Student: The target is 5-hydroxyisourate hydrolase: MGSEAKHDPKTATLSSHVLDTSLGTPGKALSMKLFVQNEDGSYKALSSHKTNSDGRVKGFPTLVAGVYKLVFDTDGYYKAMNTECFYPECSVVFRTKLGEHYHVPLLVSPFGYTTYRGS

The starting nanobody is: EVQLVESGGGLVQPGGSLRLSCAASGFTFSIAVMAWFRQAPGKEREGVSGIFLDNGSTYYADSVKGRFTISSDNAKNTVYLQMNSLRPEDTAVYYCARFTIVGVPGKDPLIKSYWGKGTLVTVSS

Structure prediction before any mutation:
């Protein structure tokens, strides 16, 4: 992708950032999967990702307009730390429009999470 | 202008109780987690308890479960940590923290962390 592919009004872009509120640090090495919703309401897997040392994911695919689901493997994350997590997973379902950027942050602990779309 | 102010620390005998308070001011957005951390001399800071302000969910470190209770008064922008059955190993500076998502026009939202200056709890005979 050259500089001309940075912005494409026929696509949407996605980013994510995880903070582990129980540690007060970025949620490093947390796995997640991205899905797109089919016309029948079921979900098709698109890609898998893991947060970096800053708790961020780089390299989500570009998206089209649609309904998507981002599933965070919070159970696997906390199991790696010998901590029980109430949630087998946490998920966020969201809609996209062409020409827009979407950031899906996650504030997480073993027994709670919250998110919202920023600007 | 953003402030977290802890209070309620002090000297208490083993088996005693204290209630810590953390008053938050200067925040323009209310989706946040408020949490207590502690740091004993010569040790790393560790998480104690937290509360998700939007839904009331709470979590506790194993070392304090059943003895400590976190609660919030959202009208006063204040969270509390009730500490019962205190032990000498609970001696530490207790810090209030707030983790929040801050929107920036035209940019990704930021997750921001804010920390108070701490309040000392000493558990000793």
């Amino acid at each position: 992708m050259g500089s001309e592919a940075k912005h494409d009004p026929k696509t949407a872009t996605l980013s994510s950032h995880v903070l582990d509120t129980s540690l007060g640090t970025p949620g490093k090495a947390l796995s997640m999967k991205l899905f797109v919703q089919n016309e029948d309401g079921s979900y098709k897997a698109l890609s898998s990702h893991k947060t970096n040392s800053d708790g961020r994911v780089k390299g989500f695919p570009t998206l089209v307009a649609g309904v998507y689901k981002l599933v965070f493997d919070t159970d696997g994350y906390y199991k790696a730390m010998n901590t029980e997590c109430f949630y087998p997973e946490c998920s966020v379902v969201f809609r996209t429009k062409l020409g827009e950027h979407y950031h899906v942050p996650l504030l997480v602990s073993p027994f709670g999470y919250t998110t919202y779309r920023g600007s | 202008e953003v402030q977290l102010v802890e209070s309620g620390g002090g000297l208490v005998q083993p088996g005693g109780s204290l209630r810590l308070s953390c008053a938050a001011s200067g925040f323009t957005f209310s989706i946040a987690v408020m949490a207590w951390f502690r740091q004993a001399p010569g040790k790393e800071r560790e998480g104690v308890s937290g509360i998700f302000l939007d839904n009331g969910s709470t979590y506790y470190a194993d070392s304090v479960k059943g003895r400590f209770t976190i609660s919030s008064d959202n009208a006063k922008n204040t969270v509390y940590l009730q500490m019962n059955s205190l032990r000498p190993e609970d001696t530490a500076v207790y810090y209030c923290a707030r983790f929040t998502i801050v929107g920036v026009p035209g940019k990704d939202p930021l997750i921001k962390s804010y920390w108070g200056k701490g309040t000392l709890v000493t558990v000793s005979s």

Tutor: All structures and binding effects here come from prediction rather than laboratory measurement.

Student: Numbering each chain sequentially, do the nanobody replacements p.Ile31Trp, p.Val33Phe and p.Gly106Ala raise predicted binding?

Tutor: They don't; they lower it sharply, so the starting design stays. In CDR1, Ile31 rests on target Tyr116, and Val33 on target Thr21 and Leu107, while Gly106 in CDR3 has no steady partner. The variant has no reliable pose. The aromatic rings may crowd the interface, but no replacement can be blamed individually.

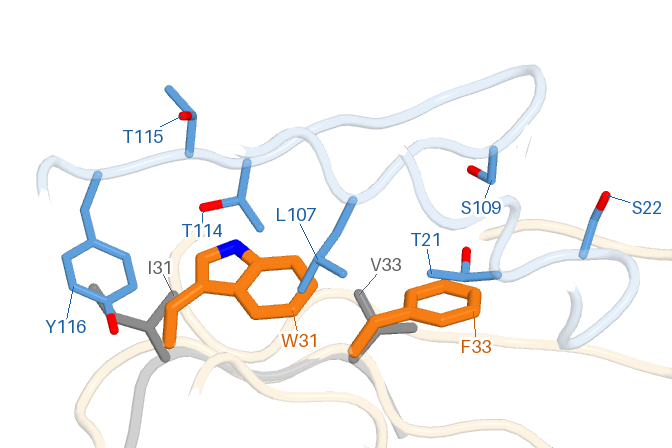
Replacements p.Ile31Trp and p.Val33Phe overlaid on the earlier pose near target Thr21, Leu107 and Tyr116, with old side chains gray, new ones orange and target residues blue. Each close-up shows one of several predicted models, with close polar atoms joined by dashes; the description keeps to bonds found in a majority of the models.

Student: How would p.Ile31Met, p.Gly103Asn and p.Leu110Glu change engagement with the target?

Tutor: They strengthen predicted engagement, and this becomes the current lead. Met31 still packs against target Tyr116 and adds a backbone hydrogen bond to it; binder Thr100 also bonds to that tyrosine. In CDR3, Asn103 reaches target Gly118 and Ser119, bonding to the latter's backbone, where glycine had no steady contact. Glu110, like the leucine, only grazes target Arg56. The added hydrogen bonds may help, but the credit is shared.

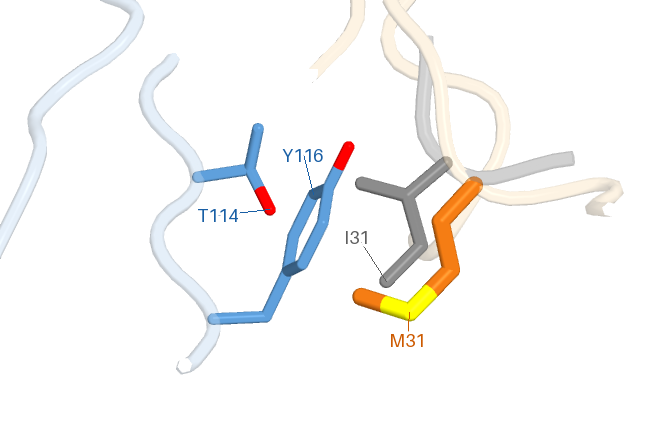
Replacement p.Ile31Met beside target Thr114 and Tyr116.

Student: Does p.Phe52Tyr disrupt association?

Tutor: Yes, predicted association is severely disrupted, so the current lead stands. Phe52, in CDR2, lies across target Val108, Ser109, Gly112, Tyr113 and Thr114. Tyrosine yields no dependable pose, suggesting that this strand surface accommodates the extra hydroxyl poorly.

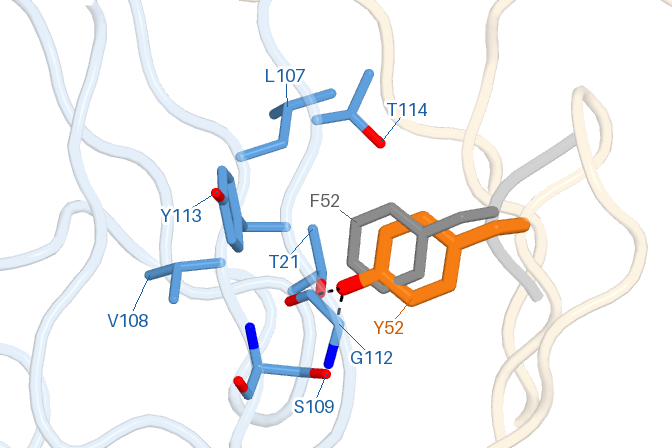
Replacement p.Phe52Tyr near target Ser109, Gly112, Tyr113 and Thr114.

Student: Characterise the effect of p.Ala32Gly.

Tutor: Favourable: predicted binding improves, and we carry it forward. Ala32 has no steady contact, while glycine brushes target Leu107 and Tyr116. Met31 loses its backbone bond and Phe52 its contact with target Val108, so contacts hardly explain the gain. Perhaps glycine lets CDR1 settle more comfortably.

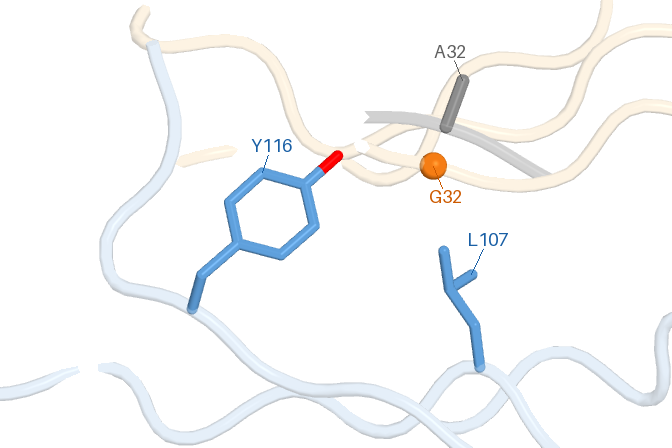
Replacement p.Ala32Gly beside target Leu107 and Tyr116.

Student: Is p.Asp108Ser worth synthesizing for tighter binding?

Tutor: Probably not; predicted binding looks unchanged, and we keep the current lead. Asp108, in CDR3, hydrogen-bonds to target Ser15 and His101 and packs against His103; serine merely skims the histidines. Binder Gly32 gains a backbone bond to target Tyr116, while Asn103 stops packing against target Ser119. The aspartate's bonds appear dispensable.

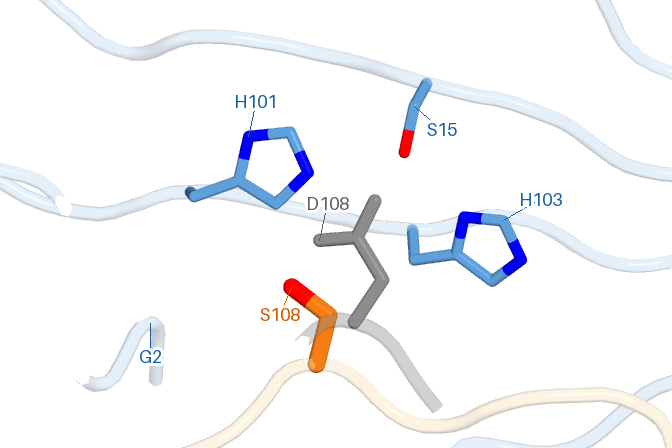
Replacement p.Asp108Ser near target Ser15, His101 and His103.

Student: Are p.Phe52Thr, p.Tyr59Ser and p.Ile101Val predicted to strengthen or weaken binding?

Tutor: To weaken it greatly, so they are dropped. Besides Phe52's broad contact, the current lead has Tyr59 in CDR2 hydrogen-bonding to target Thr21 and touching Ser22 and Ser109. Its Ile101, in CDR3, nestles against target Pro105, Leu107, Tyr116 and Gly118. Shrinking all three leaves no credible pose, plausibly because too much packing disappears at once.

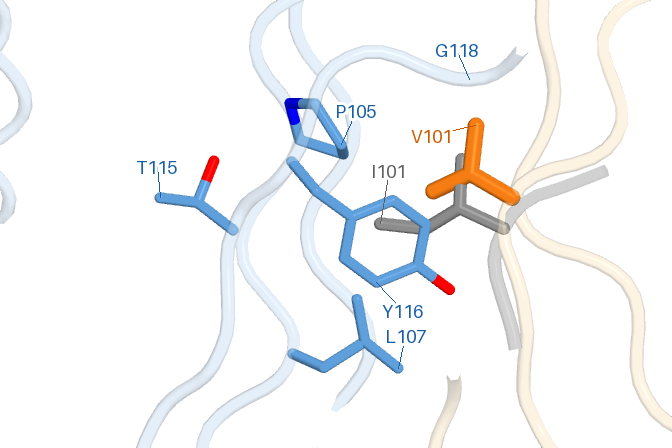
Replacement p.Ile101Val among target Pro105, Leu107, Tyr116 and Gly118.

Student: Does p.Phe99Tyr raise predicted binding?

Tutor: It doesn't; it lowers it, and the current lead stays. Either ring at this CDR3 position touches target Leu19, Thr21 and Gly24. Binder Phe52 even regains target Val108, and Asn55 bonds to the backbone of target Tyr113, so lost contacts aren't the explanation. The hydroxyl finds no target partner and may be costly to bury.

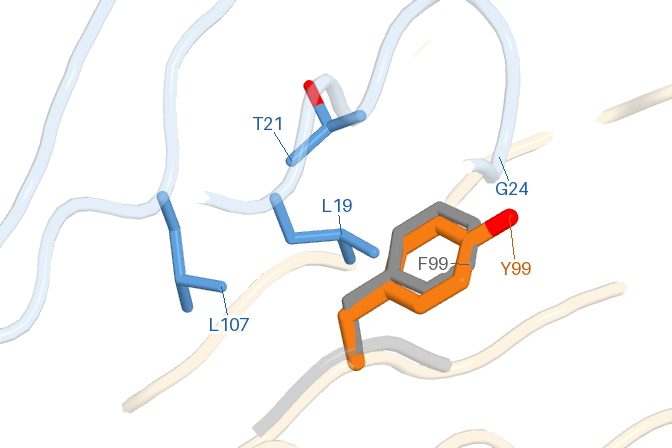
Replacement p.Phe99Tyr beside target Leu19, Thr21 and Gly24.

Student: How would p.Phe52Trp, p.Phe99Tyr and p.Ser113His change engagement?

Tutor: They weaken predicted engagement drastically, and none is kept. Both phenylalanines lie against the target, whereas Ser113 in CDR3 just grazes target Leu19. With all three enlarged, no reliable pose emerges. Tryptophan may be too bulky at 52, though this trial cannot isolate it.

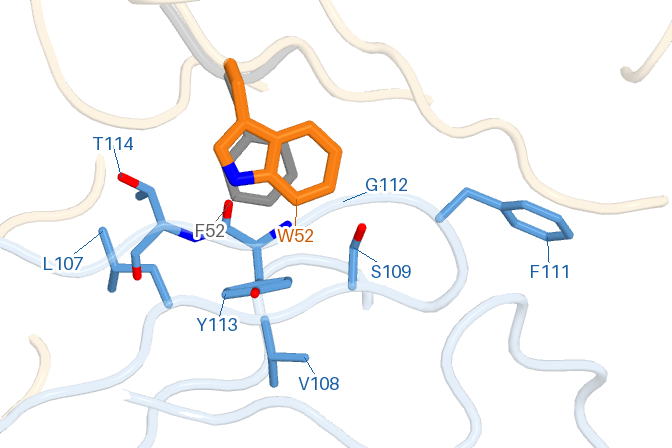
Replacement p.Phe52Trp overlaid on the earlier pose near target Leu107, Gly112, Tyr113 and Thr114.

Student: Do p.Val33Tyr, p.Thr58Ile and p.Asp108Tyr disrupt association?

Tutor: Yes, the predicted disruption is large, so the current lead remains. Val33 sits against target Thr21 and Leu107, Thr58 in CDR2 brushes target Phe111, and Asp108 bonds to target Ser15 and His101. The variant cannot be placed confidently. As in the first trial, an aromatic at 33 is suspect, but again it has company.

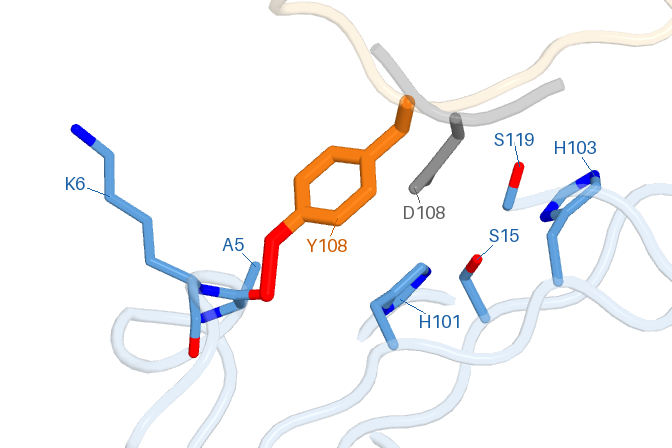
Replacement p.Asp108Tyr near target Ser15, His101 and His103.

Student: What is the effect of p.Gly32Glu?

Tutor: Very unfavourable: predicted binding suffers badly, so glycine stays. Its light contact with target Leu107 and Tyr116 vanishes, and glutamate finds no steady partner. Binder Phe52 picks up target Val108, but Ile101 loses its packing on target Gly118 and its backbone bond with Ser119. A long, charged side chain here may unsettle neighbouring CDR3.

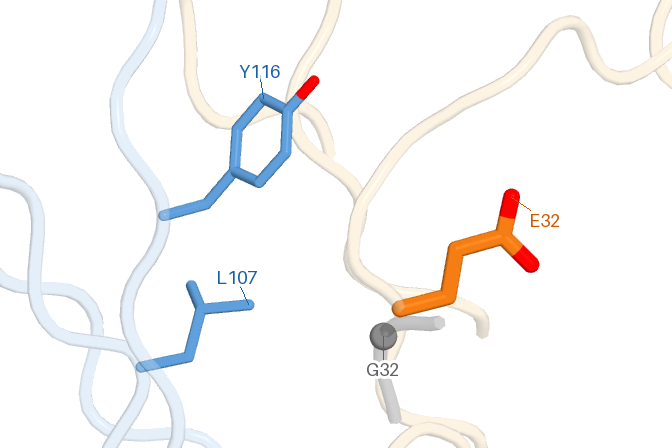
Replacement p.Gly32Glu near target Leu107 and Tyr116.

Student: Is p.Thr100Asp worth synthesizing?

Tutor: Likely yes; predicted binding improves, making this the current lead. Thr100, in CDR3, hydrogen-bonds to target Tyr116, while aspartate bonds to both Tyr116 and Ser119. Binder Gly32 also gains a backbone bond to that tyrosine. A carboxylate, with two accepting oxygens, seems well suited to the target's C-terminal loop.

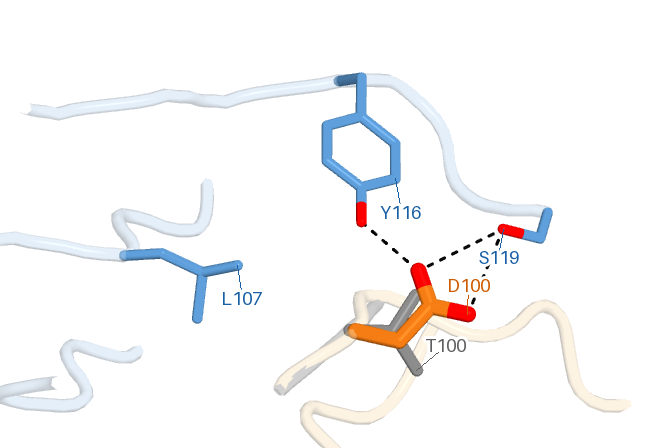
Replacement p.Thr100Asp beside target Tyr116 and Ser119.

Student: On this background, is p.Phe52Tyr predicted to strengthen or weaken binding?

Tutor: To weaken it, so it is set aside. This time there is a pose: tyrosine bonds to the backbone of target Gly112 but gives up phenylalanine's contacts with Leu107 and Ser109. Binder Val33, Asp54 and Tyr59 lose contacts with target Leu107, Thr114 and Ser22, respectively. Accommodating the hydroxyl apparently costs more than its bond returns.

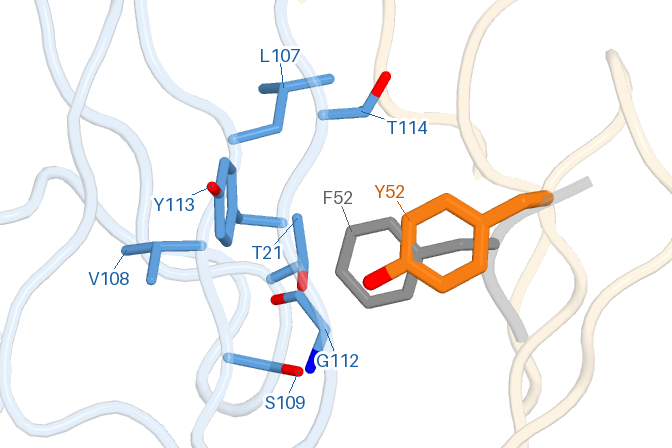
Replacement p.Phe52Tyr among target Leu107, Ser109, Gly112, Tyr113 and Thr114.

Student: Do p.Phe99Tyr, p.Asp100Asn and p.Ile111Phe raise predicted binding?

Tutor: They don't; it is flat, and the current lead holds. Tyr99 keeps the same partners, while Asn100 retains target Tyr116 but loses Ser119. In CDR3, Phe111 adds target Leu106 to isoleucine's contacts with His17, Val18, Leu19, Pro105 and Leu107. Framework Phe37 loses target Gly24. Broader packing at 111 might offset losses elsewhere.

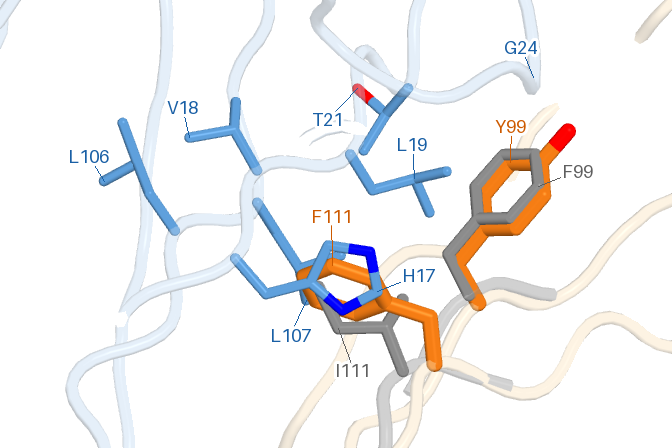
Replacements p.Ile111Phe and p.Phe99Tyr near target His17, Leu19, Thr21 and Leu107.

Student: How would p.Gly32Trp, p.Asp100Phe and p.Ile111Tyr change engagement?

Tutor: They weaken predicted engagement sharply and are discarded. Gly32 and Asp100 both bond to target Tyr116, and Ile111 covers the largely nonpolar patch around target Leu19. Three aromatics in their place give no trustworthy pose. Crowding and the lost carboxylate are plausible causes that cannot be separated here.

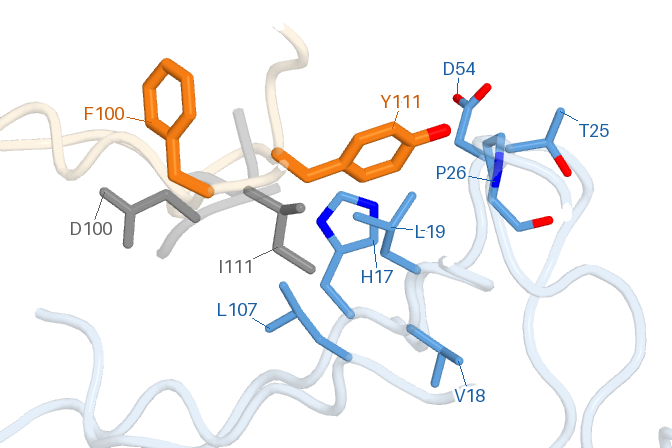
Replacements p.Ile111Tyr and p.Asp100Phe with target His17, Val18, Leu19 and Leu107.

Student: Do p.Phe52Ile, p.Asp108Gln and p.Pro109Asp disrupt association?

Tutor: No, predicted association is promoted, and we keep all three. Ile52 retains target Gly112, Tyr113 and Thr114 but not Leu107 or Ser109. Gln108 trades aspartate's contacts for a bond to the backbone of target His101. In CDR3, Pro109 rests on target His103; Asp109 instead touches Pro105, forms a salt bridge with Arg117 and bonds to the Gly118 backbone. Binder Glu110 now pairs with target Arg56. These charge pairs may outweigh the bonds that Asp100 and Ile101 lose to target Ser119, though no replacement is isolated.

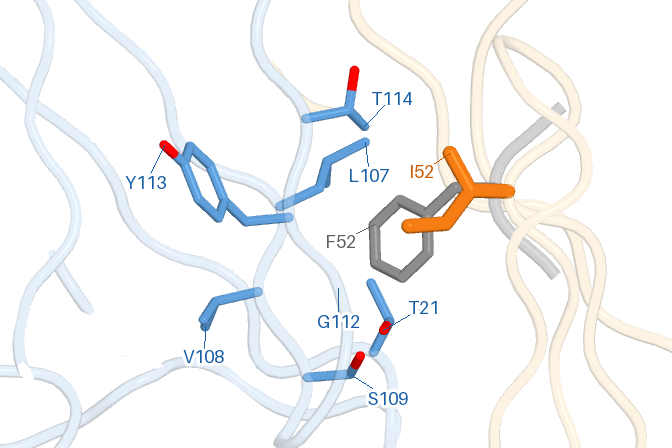
Replacement p.Phe52Ile beside target Gly112, Tyr113 and Thr114.

Student: Which design is best overall?

Tutor: That last one, with a confident modelled interface and far better predicted binding than the start. It carries p.Ile31Met, p.Ala32Gly, p.Phe52Ile, p.Thr100Asp, p.Gly103Asn, p.Asp108Gln, p.Pro109Asp and p.Leu110Glu.

Its sequence is: EVQLVESGGGLVQPGGSLRLSCAASGFTFSMGVMAWFRQAPGKEREGVSGIILDNGSTYYADSVKGRFTISSDNAKNTVYLQMNSLRPEDTAVYYCARFDIVNVPGKQDEIKSYWGKGTLVTVSS

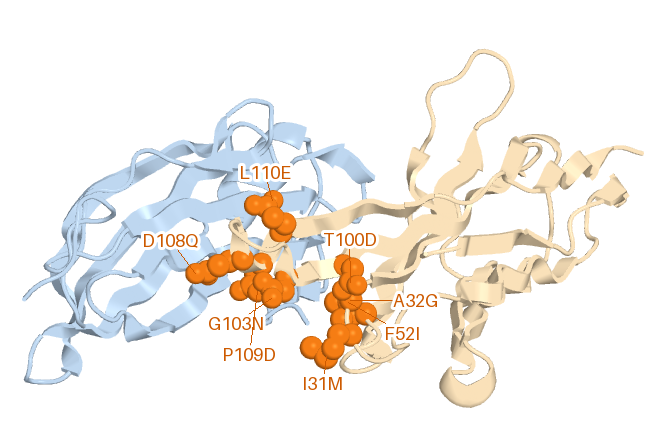
The whole final complex, with the target pale blue, the binder pale orange and side chains differing from the start as orange spheres.

Student: What does this target want from a binder?

Tutor: The predictions favour a nonpolar centre: binder Val33, Phe99, Ile101 and Ile111 over the surface formed by target Leu19, Thr21, Pro105 and Leu107. Alongside, Phe37 covers target Ser22 to Gly24, and isoleucine or phenylalanine at 52 covers target Gly112 to Thr114. Binder Tyr59 and Asp54 supply hydrogen bonds to target Thr21 and Thr114.

Around target Tyr116, they favour Met31 for packing, glycine at 32 and a hydrogen-bonding aspartate at 100, with Asn103 reaching target Ser119. Acidic side chains at 109 and 110 complement target Arg117 and Arg56, while 108 accepts several polar residues.

They disfavour tyrosine at 52 or 99 and glutamate at 32. Less certainly, since the evidence comes from combined replacements, they argue against aromatics at 31 to 33 and against shrinking 52, 59 and 101 together.